The surface this binder covers is a stretch of β-sheet, bordered by a helical segment and several loops. It belongs to a Tle cognate immunity protein 4 C-terminal domain-containing protein from Enterobacterales.

Target sequence: MNKIPRSWLIPLAMILLASGFYIHNYVTFVHTPPALKDKEKHMVDTLFATTQTQCVGRYIFEVPASFENTLTDRAEINEVTISSRRLYPPVFAQRIRLREQELQNKNTVRAIDRPFLKQVYRLSENAVIFDRNQNESVGGVLRFLEGHLYVNGVAFILTQEILDYSDPRFAKERAFYLRDEAGRPAWMANTKPHKLAELRDLMSRLSGRKNNEVPTQPGTCISEGFIRDGNGQPKENITFIYPLNPVFSFTVWSNNALKESSSMMERSHEIQSYLTGVKARTLRKGKTQIAGFDTSEWLNTAPSEQYPDNPSAQLLFTAVANEKTADFRHPNLDLTLSNHALPPPSYSDAELVEIWDRITRSFRLRSNAF

The starting design is a three-helix minibinder of 71 residues: MRDRDDDEEDLERFIRFMQLLRRPRDREEAREYLEEYLEEYREGGDDRDRDFERNMRRFFLLYLLLHRRRR

Computed backbone of the complex, before any changes:
Amino acid sequence: MNKIPRSWLIPLAMILLASGFYIHNYVTFVHTPPALKDKEKHMVDTLFATTQTQCVGRYIFEVPASFENTLTDRAEINEVTISSRRLYPPVFAQRIRLREQELQNKNTVRAIDRPFLKQVYRLSENAVIFDRNQNESVGGVLRFLEGHLYVNGVAFILTQEILDYSDPRFAKERAFYLRDEAGRPAWMANTKPHKLAELRDLMSRLSGRKNNEVPTQPGTCISEGFIRDGNGQPKENITFIYPLNPVFSFTVWSNNALKESSSMMERSHEIQSYLTGVKARTLRKGKTQIAGFDTSEWLNTAPSEQYPDNPSAQLLFTAVANEKTADFRHPNLDLTLSNHALPPPSYSDAELVEIWDRITRSFRLRSNAF
Amino acid sequence: MRDRDDDEEDLERFIRFMQLLRRPRDREEAREYLEEYLEEYREGGDDRDRDFERNMRRFFLLYLLLHRRRR
């Protein structure tokens, strides 16, 4: 009869004790909701009875039809900030005339920085770029290219920072800038030609759409718009917020250029300490698959000062992927469900988890996205 | 009493708050923006503004712990 050697009894006992301690602590801090009751399932089924497909960046997902993104969101593409607003065509033309007049009439604190509006590039009747100072106080070499584009019912504003020391009035400042930080190459003293060409190219590939219209070409979805792919792999930083009236929102954040130094799970001790201090409950914590990515998920509720006896007065559900390894095809993806108003949500914990699961598990790559 | 205008204002405040969270490159910068943004509501004389500040401060601290932003 083979016996376990005495030298192994202490290591085996230590493994068993560590395993038991881990299981006990996990069960103590996790408050998994009970299975969905029939009335709760019926409520969620009713909410999802009519859904719509949404497109954000390179991904599509399903939301209840009552979830409308009617608010202007922003996107950043290779450091160009893009915002959108659906407008009637005559409103766009008037808006551009008034903007140009405003910029022409702006003053500057220093006379050397005048004019505030440096140049106007009229690309078409529906596309213009203003080269302008950033504000009345910033020096006239550091400016914005402010693009305006009207296409398919949508007015876009595209803003890109430039630095331009080409005016001889700034020759001394140019020389100092180029000597600084152990010397800079001459092209860094005038970024306008390159950035203007990039902005014109981006504007030529941007079209309007409704947020529930799913494009079929390679490219990226932004609010009310779609950017057809050009050459290269742009940095994309895109946020959508989907308010579910009256009290909470679903947020999608996608950034293909942001690499975190640590993951959410690597910070779990610090996070748990805060959760314990605010008497939060964890409804789920672990790994899953969302959009084909290995995803970390942590679903929390807590009481608030206004509702101290309601353990679900505040919620923050989160899922994150590619936190440390983001690249063009594998963005840092951050999905959040949270309340944005003072009243607690009217849904049970089980209903909220089901709503979260139905939306988040519907994420997938858009057909022909790349 | 809450009405439609109160709900829309809270939503606009939340959107601005979420947009501010995207600007910082790391947790310390985001915390500085939080303090600056919420200071306006703490100094307000309205009980609703102070309630908003307290709720968002707790939410924001948890959000920062969950979503650390660094280069």
């Amino acid at each position: 009869m083979n016996k376990i050697p005495r030298s192994w009894l202490i290591p085996l006992a230590m493994i068993l004790l560590a395993s038991g301690f881990y299981i006990h602590n996990y069960v103590t801090f996790v408050h998994t909701p009970p299975a969905l009751k029939d009335k709760e399932k019926h409520m969620v089924d009713t909410l999802f009875a009519t859904t719509q497909t949404q497109c954000v960046g390179r991904y599509i997902f399903e939301v209840p039809a009552s979830f409308e993104n009617t608010l202007t969101d922003r996107a950043e593409i290779n450091e160009v900030t893009i915002s959108s607003r659906r407008l009637y065509p005559p409103v766009f033309a008037q808006r551009i005339r008034l903007r140009e007049q405003e910029l022409q009439n702006k003053n500057t604190v220093r006379a050397i920085d005048r004019p505030f509006l440096k140049q106007v590039y009229r690309l078409s009747e529906n596309a213009v770029i203003f080269d302008r100072n950033q504000n009345e106080s910033v020096g006239g070499v550091l400016r914005f290219l402010e693009g305006h584009l009207y296409v398919n019912g949508v007015a876009f504003i595209l803003t890109q920072e430039i630095l331009d020391y080409s005016d001889p009035r700034f020759a001394k400042e140019r020389a100092f800038y180029l000597r600084d930080e152990a010397g800079r190459p001459a092209w860094m003293a005038n970024t306008k030609p390159h950035k203007l060409a990039e902005l014109r190219d981006l504007m030529s590939r941007l079209s309007g759409r409704k947020n529930n219209e799913v494009p079929t070409q390679p490219g990226t979805c932004i609010s009310e718009g779609f950017i057809r792919d050009g050459n290269g792999q742009p940095k994309e930083n895109i946020t959508f917020i989907y308010p579910l009236n009256p009290v909470f929102s679903f947020t999608v954040w996608s950034n293909n250029a942001l690499k975190e130094s640590s993951s959410m799970m690597e910070r779990s001790h610090e996070i748990q300490s805060y959760l314990t201090g605010v008497k939060a409950r964890t409804l789920r914590k672990g790994k899953t698959q969302i959009a084909g990515f290995d995803t970390s998920e942590w679903l929390n509720t807590a009481p608030s000062e206004q509702y101290p006896d309601n353990p679900s007065a505040q919620l923050l559900f989160t899922a994150v992927a590619n936190e440390k390894t983001a690249d063009f095809r594998h963005p840092n993806l951050d999905l959040t469900l949270s309340n944005h108003a003072l009243p607690p949500p009217s849904y049970s914990d089980a209903e909220l988890v089901e709503i979260w699961d139905r939306i988040t598990r519907s994420f997938r790559l858009r057909s022909n996205a790349f | 009493m809450r009405d439609r205008d109160d709900d829309e204002e809270d939503l606009e405040r939340f959107i601005r708050f979420m947009q501010l969270l995207r600007r910082p490159r790391d947790r310390e910068e985001a915390r500085e923006y939080l303090e600056e943004y919420l200071e306006e509501y703490r100094e307000g004389g309205d009980d609703r503004d102070r309630d908003f500040e307290r709720n968002m401060r707790r939410f924001f601290l948890l959000y920062l712990l969950l979503h650390r932003r660094r280069r």

All structures and binding outcomes here are computed, and none has been measured in the laboratory.

At the outset, binder helix 1 lies against target I241, P243, W253 and H340. Helix 3 reaches from target Q306 to the helix carrying I271 and Y274. Each round mutates the best design so far, called the incumbent.

Round 1 introduces L11E+Q19H+R22Y+N55D, and the predicted binding outlook is positive. In helix 1, E11 gives up most of the leucine's packing, but H19 hydrogen-bonds to target D73 and rests against R74 and I241, where glutamine only grazed T72. Y22 keeps the arginine's contact with target W253 and adds T239 and T251.

In helix 3, N55 already hydrogen-bonds to target Q306 and Q314. D55 adds bonds to S304 and the backbone of E305 and Q306, plausibly because a carboxylate suits a loop offering several hydrogen-bond donors. No single mutation can claim the gain, and all four are carried forward.

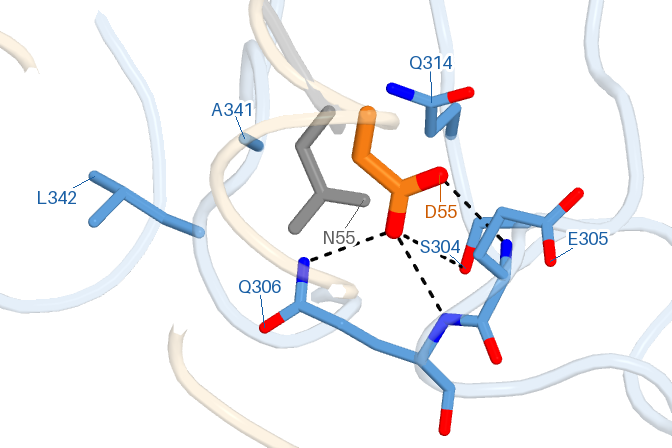
N55D beside target S304, E305, Q306 and Q314, with the old side chain in gray, the new one in orange and target residues in blue. Each close-up shows one of several predicted models, with close polar atoms joined by dashes; the text follows the consensus of the predictions, so the two can differ.

Round 2 tries M18L+F52A. Judged against the incumbent, its modelled hold on the target is looser. In helix 1, M18 touches target I241 and H340, while leucine keeps only H340. In helix 3, trimming F52 to alanine preserves contact with target Q306 but forfeits A341. Either loss of packing could be responsible, and the pair is dropped.

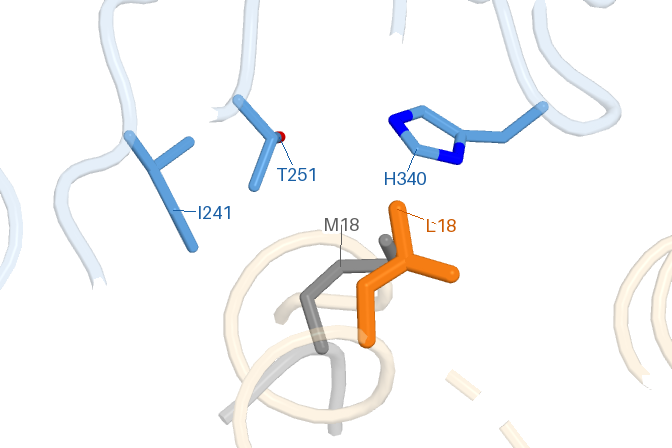
M18L with target I241, T251 and H340.

In round 3, E11L+D51Y is predicted to underperform the incumbent. Restoring leucine at position 11 recovers packing against target P243. Tyrosine at position 51, in helix 3, still lies against target E305 and Q306 and removes a negative charge near E305. Both changes look helpful, so the contacts do not explain the decline.

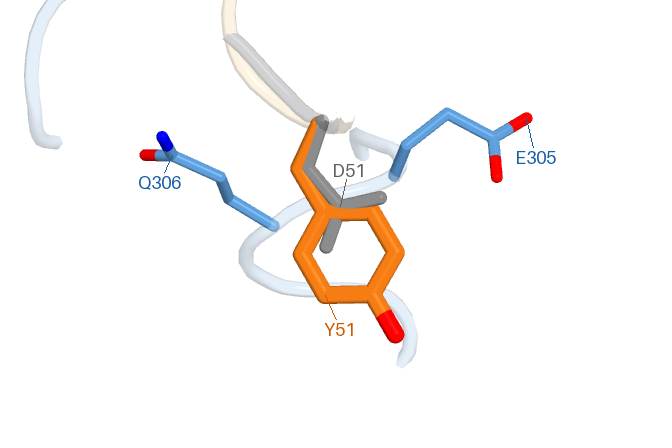
D51Y with target E305 and Q306.

Following E12G+Y22K+F52L+F59H in round 4, the binder is expected to bind less tightly. K22 finds no stable partner, whereas tyrosine covered target T239, T251 and W253. L52 loses target A341, and H59 keeps the phenylalanine's neighbours, target L316 and H340, with a more polar ring. Position 12 has no lasting contact either way, though glycine tends to destabilize helices. Lost aromatic packing is a reasonable, unproven explanation.

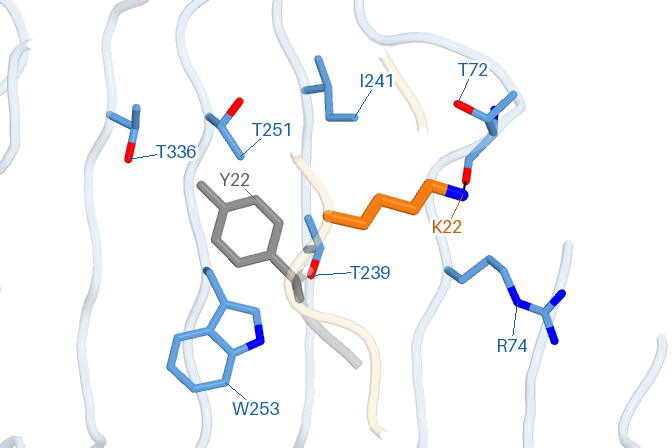
Y22K with target residues including T239, I241, T251 and W253.

Round 5 brings M18L+P24A, which appears strongly beneficial to predicted binding. L18 again keeps target H340 and loses I241. Position 24, in the loop after helix 1, makes no stable contact as either proline or alanine. Elsewhere, binder F14 gains packing against target L342, binder R23 against R74, and binder D55 against Q314.

Replacing a rigid proline may let helix 1 settle differently, but that is an inference. Notice that M18L also figured in round 2, with the opposite outcome: a mutation cannot be judged from one combination. M18L+P24A joins the incumbent.

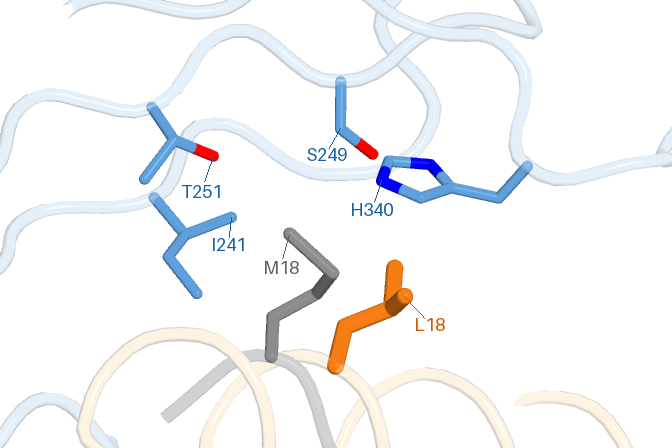
M18L with target I241, S249, T251 and H340.

For round 6, F14Y+R42E, the computed outlook is neutral. In helix 1, Y14 retains the phenylalanine's packing against target L244 and L342, and its contact with H340 becomes a hydrogen bond. Position 42, in helix 2, stays off the interface. A new hydrogen bond need not pay, since its partners must give up bonds to water. The incumbent stands.

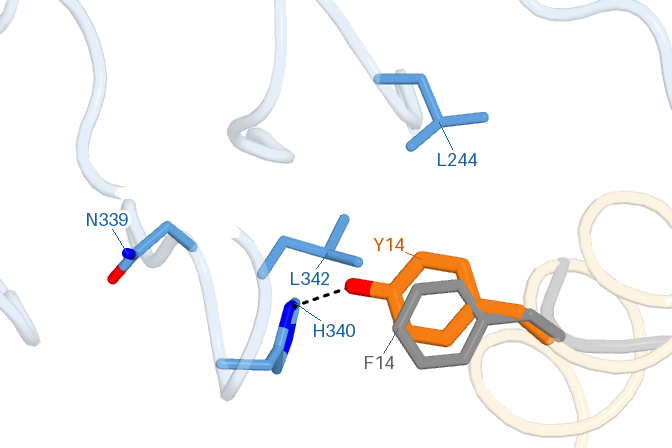
F14Y with target L244, N339, H340 and L342.

Round 7 tests R54Y+D55E+L66F+R68L, and its modelled grip is far looser than the incumbent's. E55, one carbon longer than aspartate, still bonds to the target loop's backbone but loses the bonds to S304 and the Q306 side chain. F66 keeps the leucine's hydrophobic neighbours and adds target L275 and T318. Y54 lies against target E305 as arginine did, and position 68 remains peripheral. A poorer fit at 55 or crowding at 66 could be responsible.

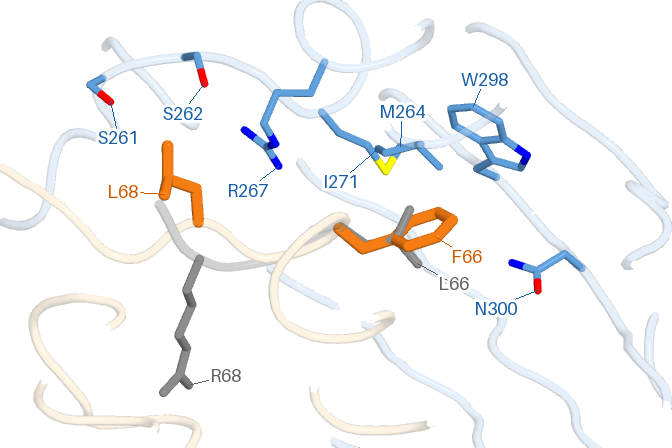
L66F+R68L with target residues including M264, R267, I271 and W298.

In round 8, the predicted binding of Y22H+D51H falls short of the incumbent's. In the incumbent, Y22 rests on target I241 and T251 and hydrogen-bonds to H340. The shorter histidine instead touches T239 and W253, without that bond. H51 keeps the aspartate's neighbours, target E305 and Q306. As in round 3, removing an apparent charge repulsion is not enough to improve the design.

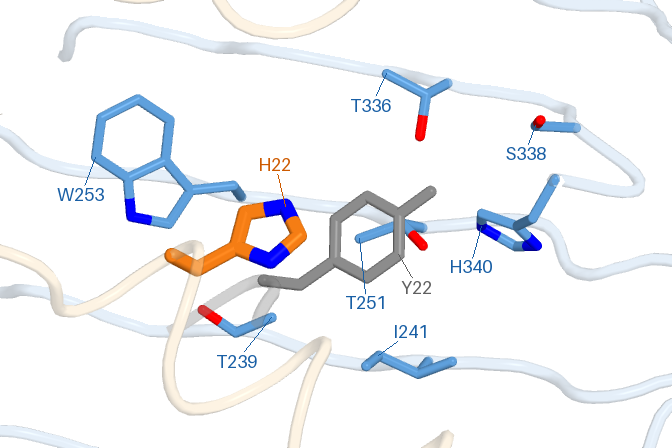
Y22H with target residues including T239, I241, T251, W253 and H340.

After I15L+Y22F in round 9, the binder is expected to hold the target less tightly. F22 still covers target I241 and T251 and adds T239, but has no hydroxyl to offer H340. L15, in helix 1, leaves the isoleucine's partners, target P243 and L244, for L71. The hydroxyl may matter, but the simultaneous shift at position 15 prevents a clean test.

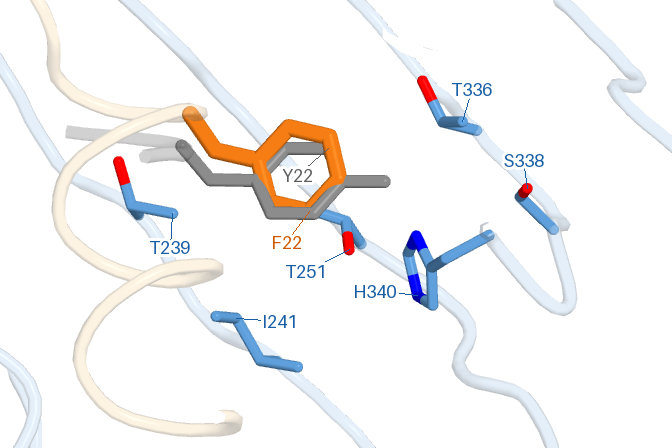
Y22F with target residues including T239, I241, T251 and H340.

Round 10 combines D49F+F52A+F59Q+R70M, which appears highly detrimental to computed binding. Q59 trades the phenylalanine's packing against target L316 for hydrogen bonds to Q314, S338 and the L315 backbone. A52 loses target A341 and only brushes Q306. Loop positions 49 and 70 have little or no contact before or after. The new polar bonds seem unable to repay the loss of two aromatic rings from helix 3.

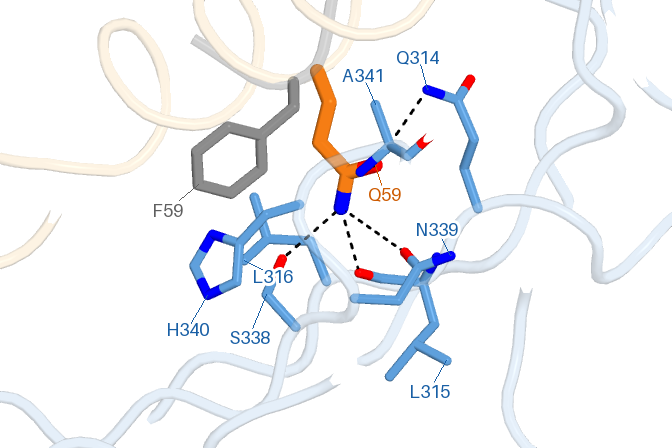
F59Q with target residues including Q314, L315, L316, S338 and H340.

Round 11 makes F14D+Y22M+D55E+L65E, and the predicted outlook is sharply negative. The binder cannot be placed on the target with confidence, so there are no new contacts to interpret. In the incumbent, F14 sits against target L244, H340 and L342, and binder L65 against E270, I271 and Y274. Carboxylates probably suit neither patch, and the hydrogen-bonding side chains at 22 and 55 are replaced at the same time.

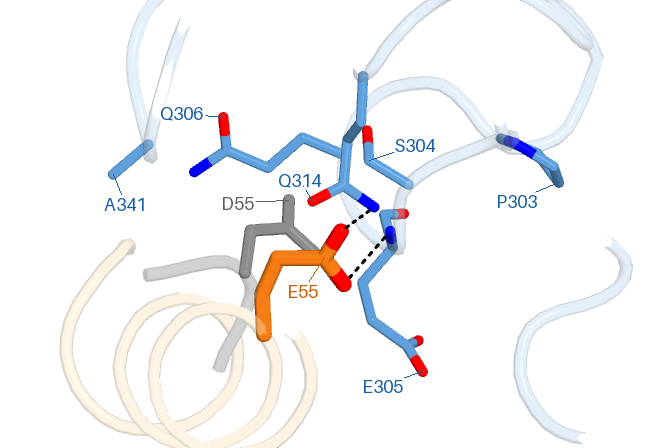
D55E with target residues including S304, E305, Q306 and Q314.

With Y22N+D51R+L65Q+H67F in round 12, the modelled hold is much weaker than the incumbent's. N22 touches only target T239, and Q65 loses the leucine's contacts with the target helix. At the end of helix 3, F67 gives up the histidine's hydrogen bonds to target T318 and D334 and lies against M264, I271, W298 and L316. R51 stays beside target E305 but forms no salt bridge. The added hydrophobic contact apparently cannot offset these losses.

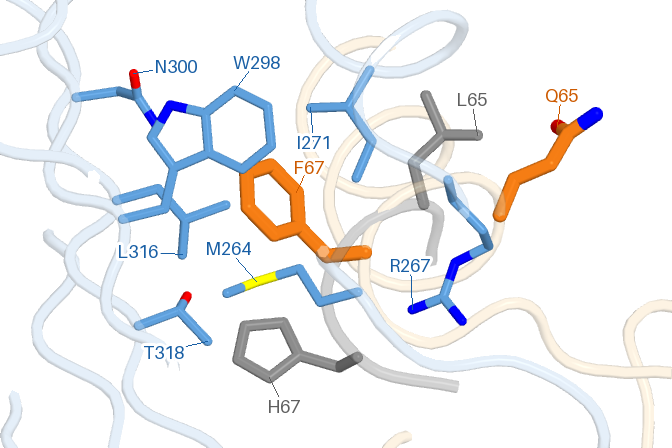
H67F+L65Q with target residues including M264, R267, I271, W298, L316 and T318.

In round 13, R23K+F52L+D55G+R69E is predicted to trail the incumbent by a wide margin. G55 loses the aspartate's whole hydrogen-bond network and may also loosen helix 3. L52 moves from target Q306 and A341 to L342. In the binder's tail, E69 loses a backbone hydrogen bond to target E260, while K23 in helix 1 keeps a positive charge near target R74. D55G is a natural suspect, though it is not tested alone.

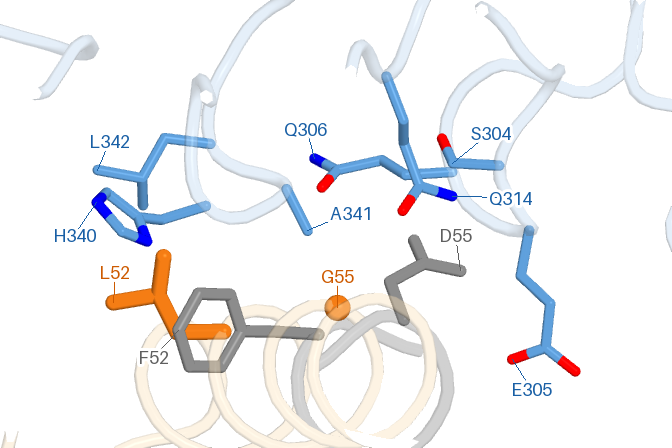
D55G+F52L with target residues including S304, E305, Q306, Q314, A341 and L342.

The best design overall comes from round 5. It carries L11E+M18L+Q19H+R22Y+P24A+N55D, has a confidently modelled interface, and is predicted to bind far better than the start.

Final sequence: MRDRDDDEEDEERFIRFLHLLYRARDREEAREYLEEYLEEYREGGDDRDRDFERDMRRFFLLYLLLHRRRR

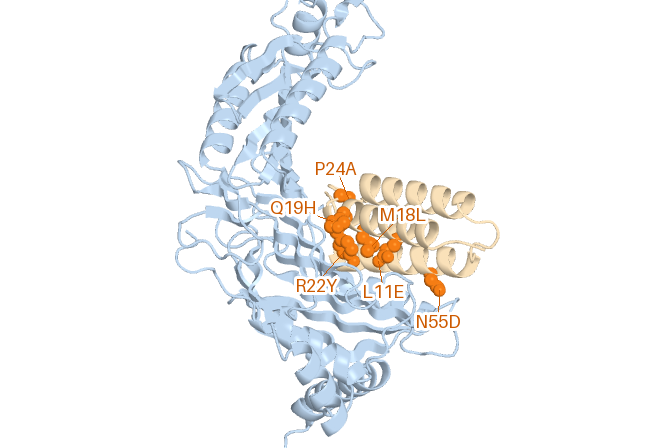
The final complex, with the target in pale blue, the binder in pale orange and side chains that differ from the start as orange spheres.

What does this target want? On binder helix 1, the predictions favor an aromatic ring at 14, phenylalanine or tyrosine, against target L244 and L342. They also favor histidine at 19 beside target D73, and tyrosine at 22 lying on the sheet and bonding to target H340. Binder L18 and A24 are favored as a pair.

On helix 3, they favor aspartate at 55 for the target's S304–Q306 loop, phenylalanines at 52 and 59, and histidine at 67 for target T318 and D334. Binder leucines 61, 62, 65 and 66 cover the target helix, although 61 and 62 are never varied.

The predictions disfavor designs that replace binder Y22, lengthen or remove the D55 side chain, or put small or polar residues at these hydrophobic contacts. Designs that remove the charge at binder D51 also fare worse. Because every round changes several residues, these preferences are firmer for the combinations than for any one position.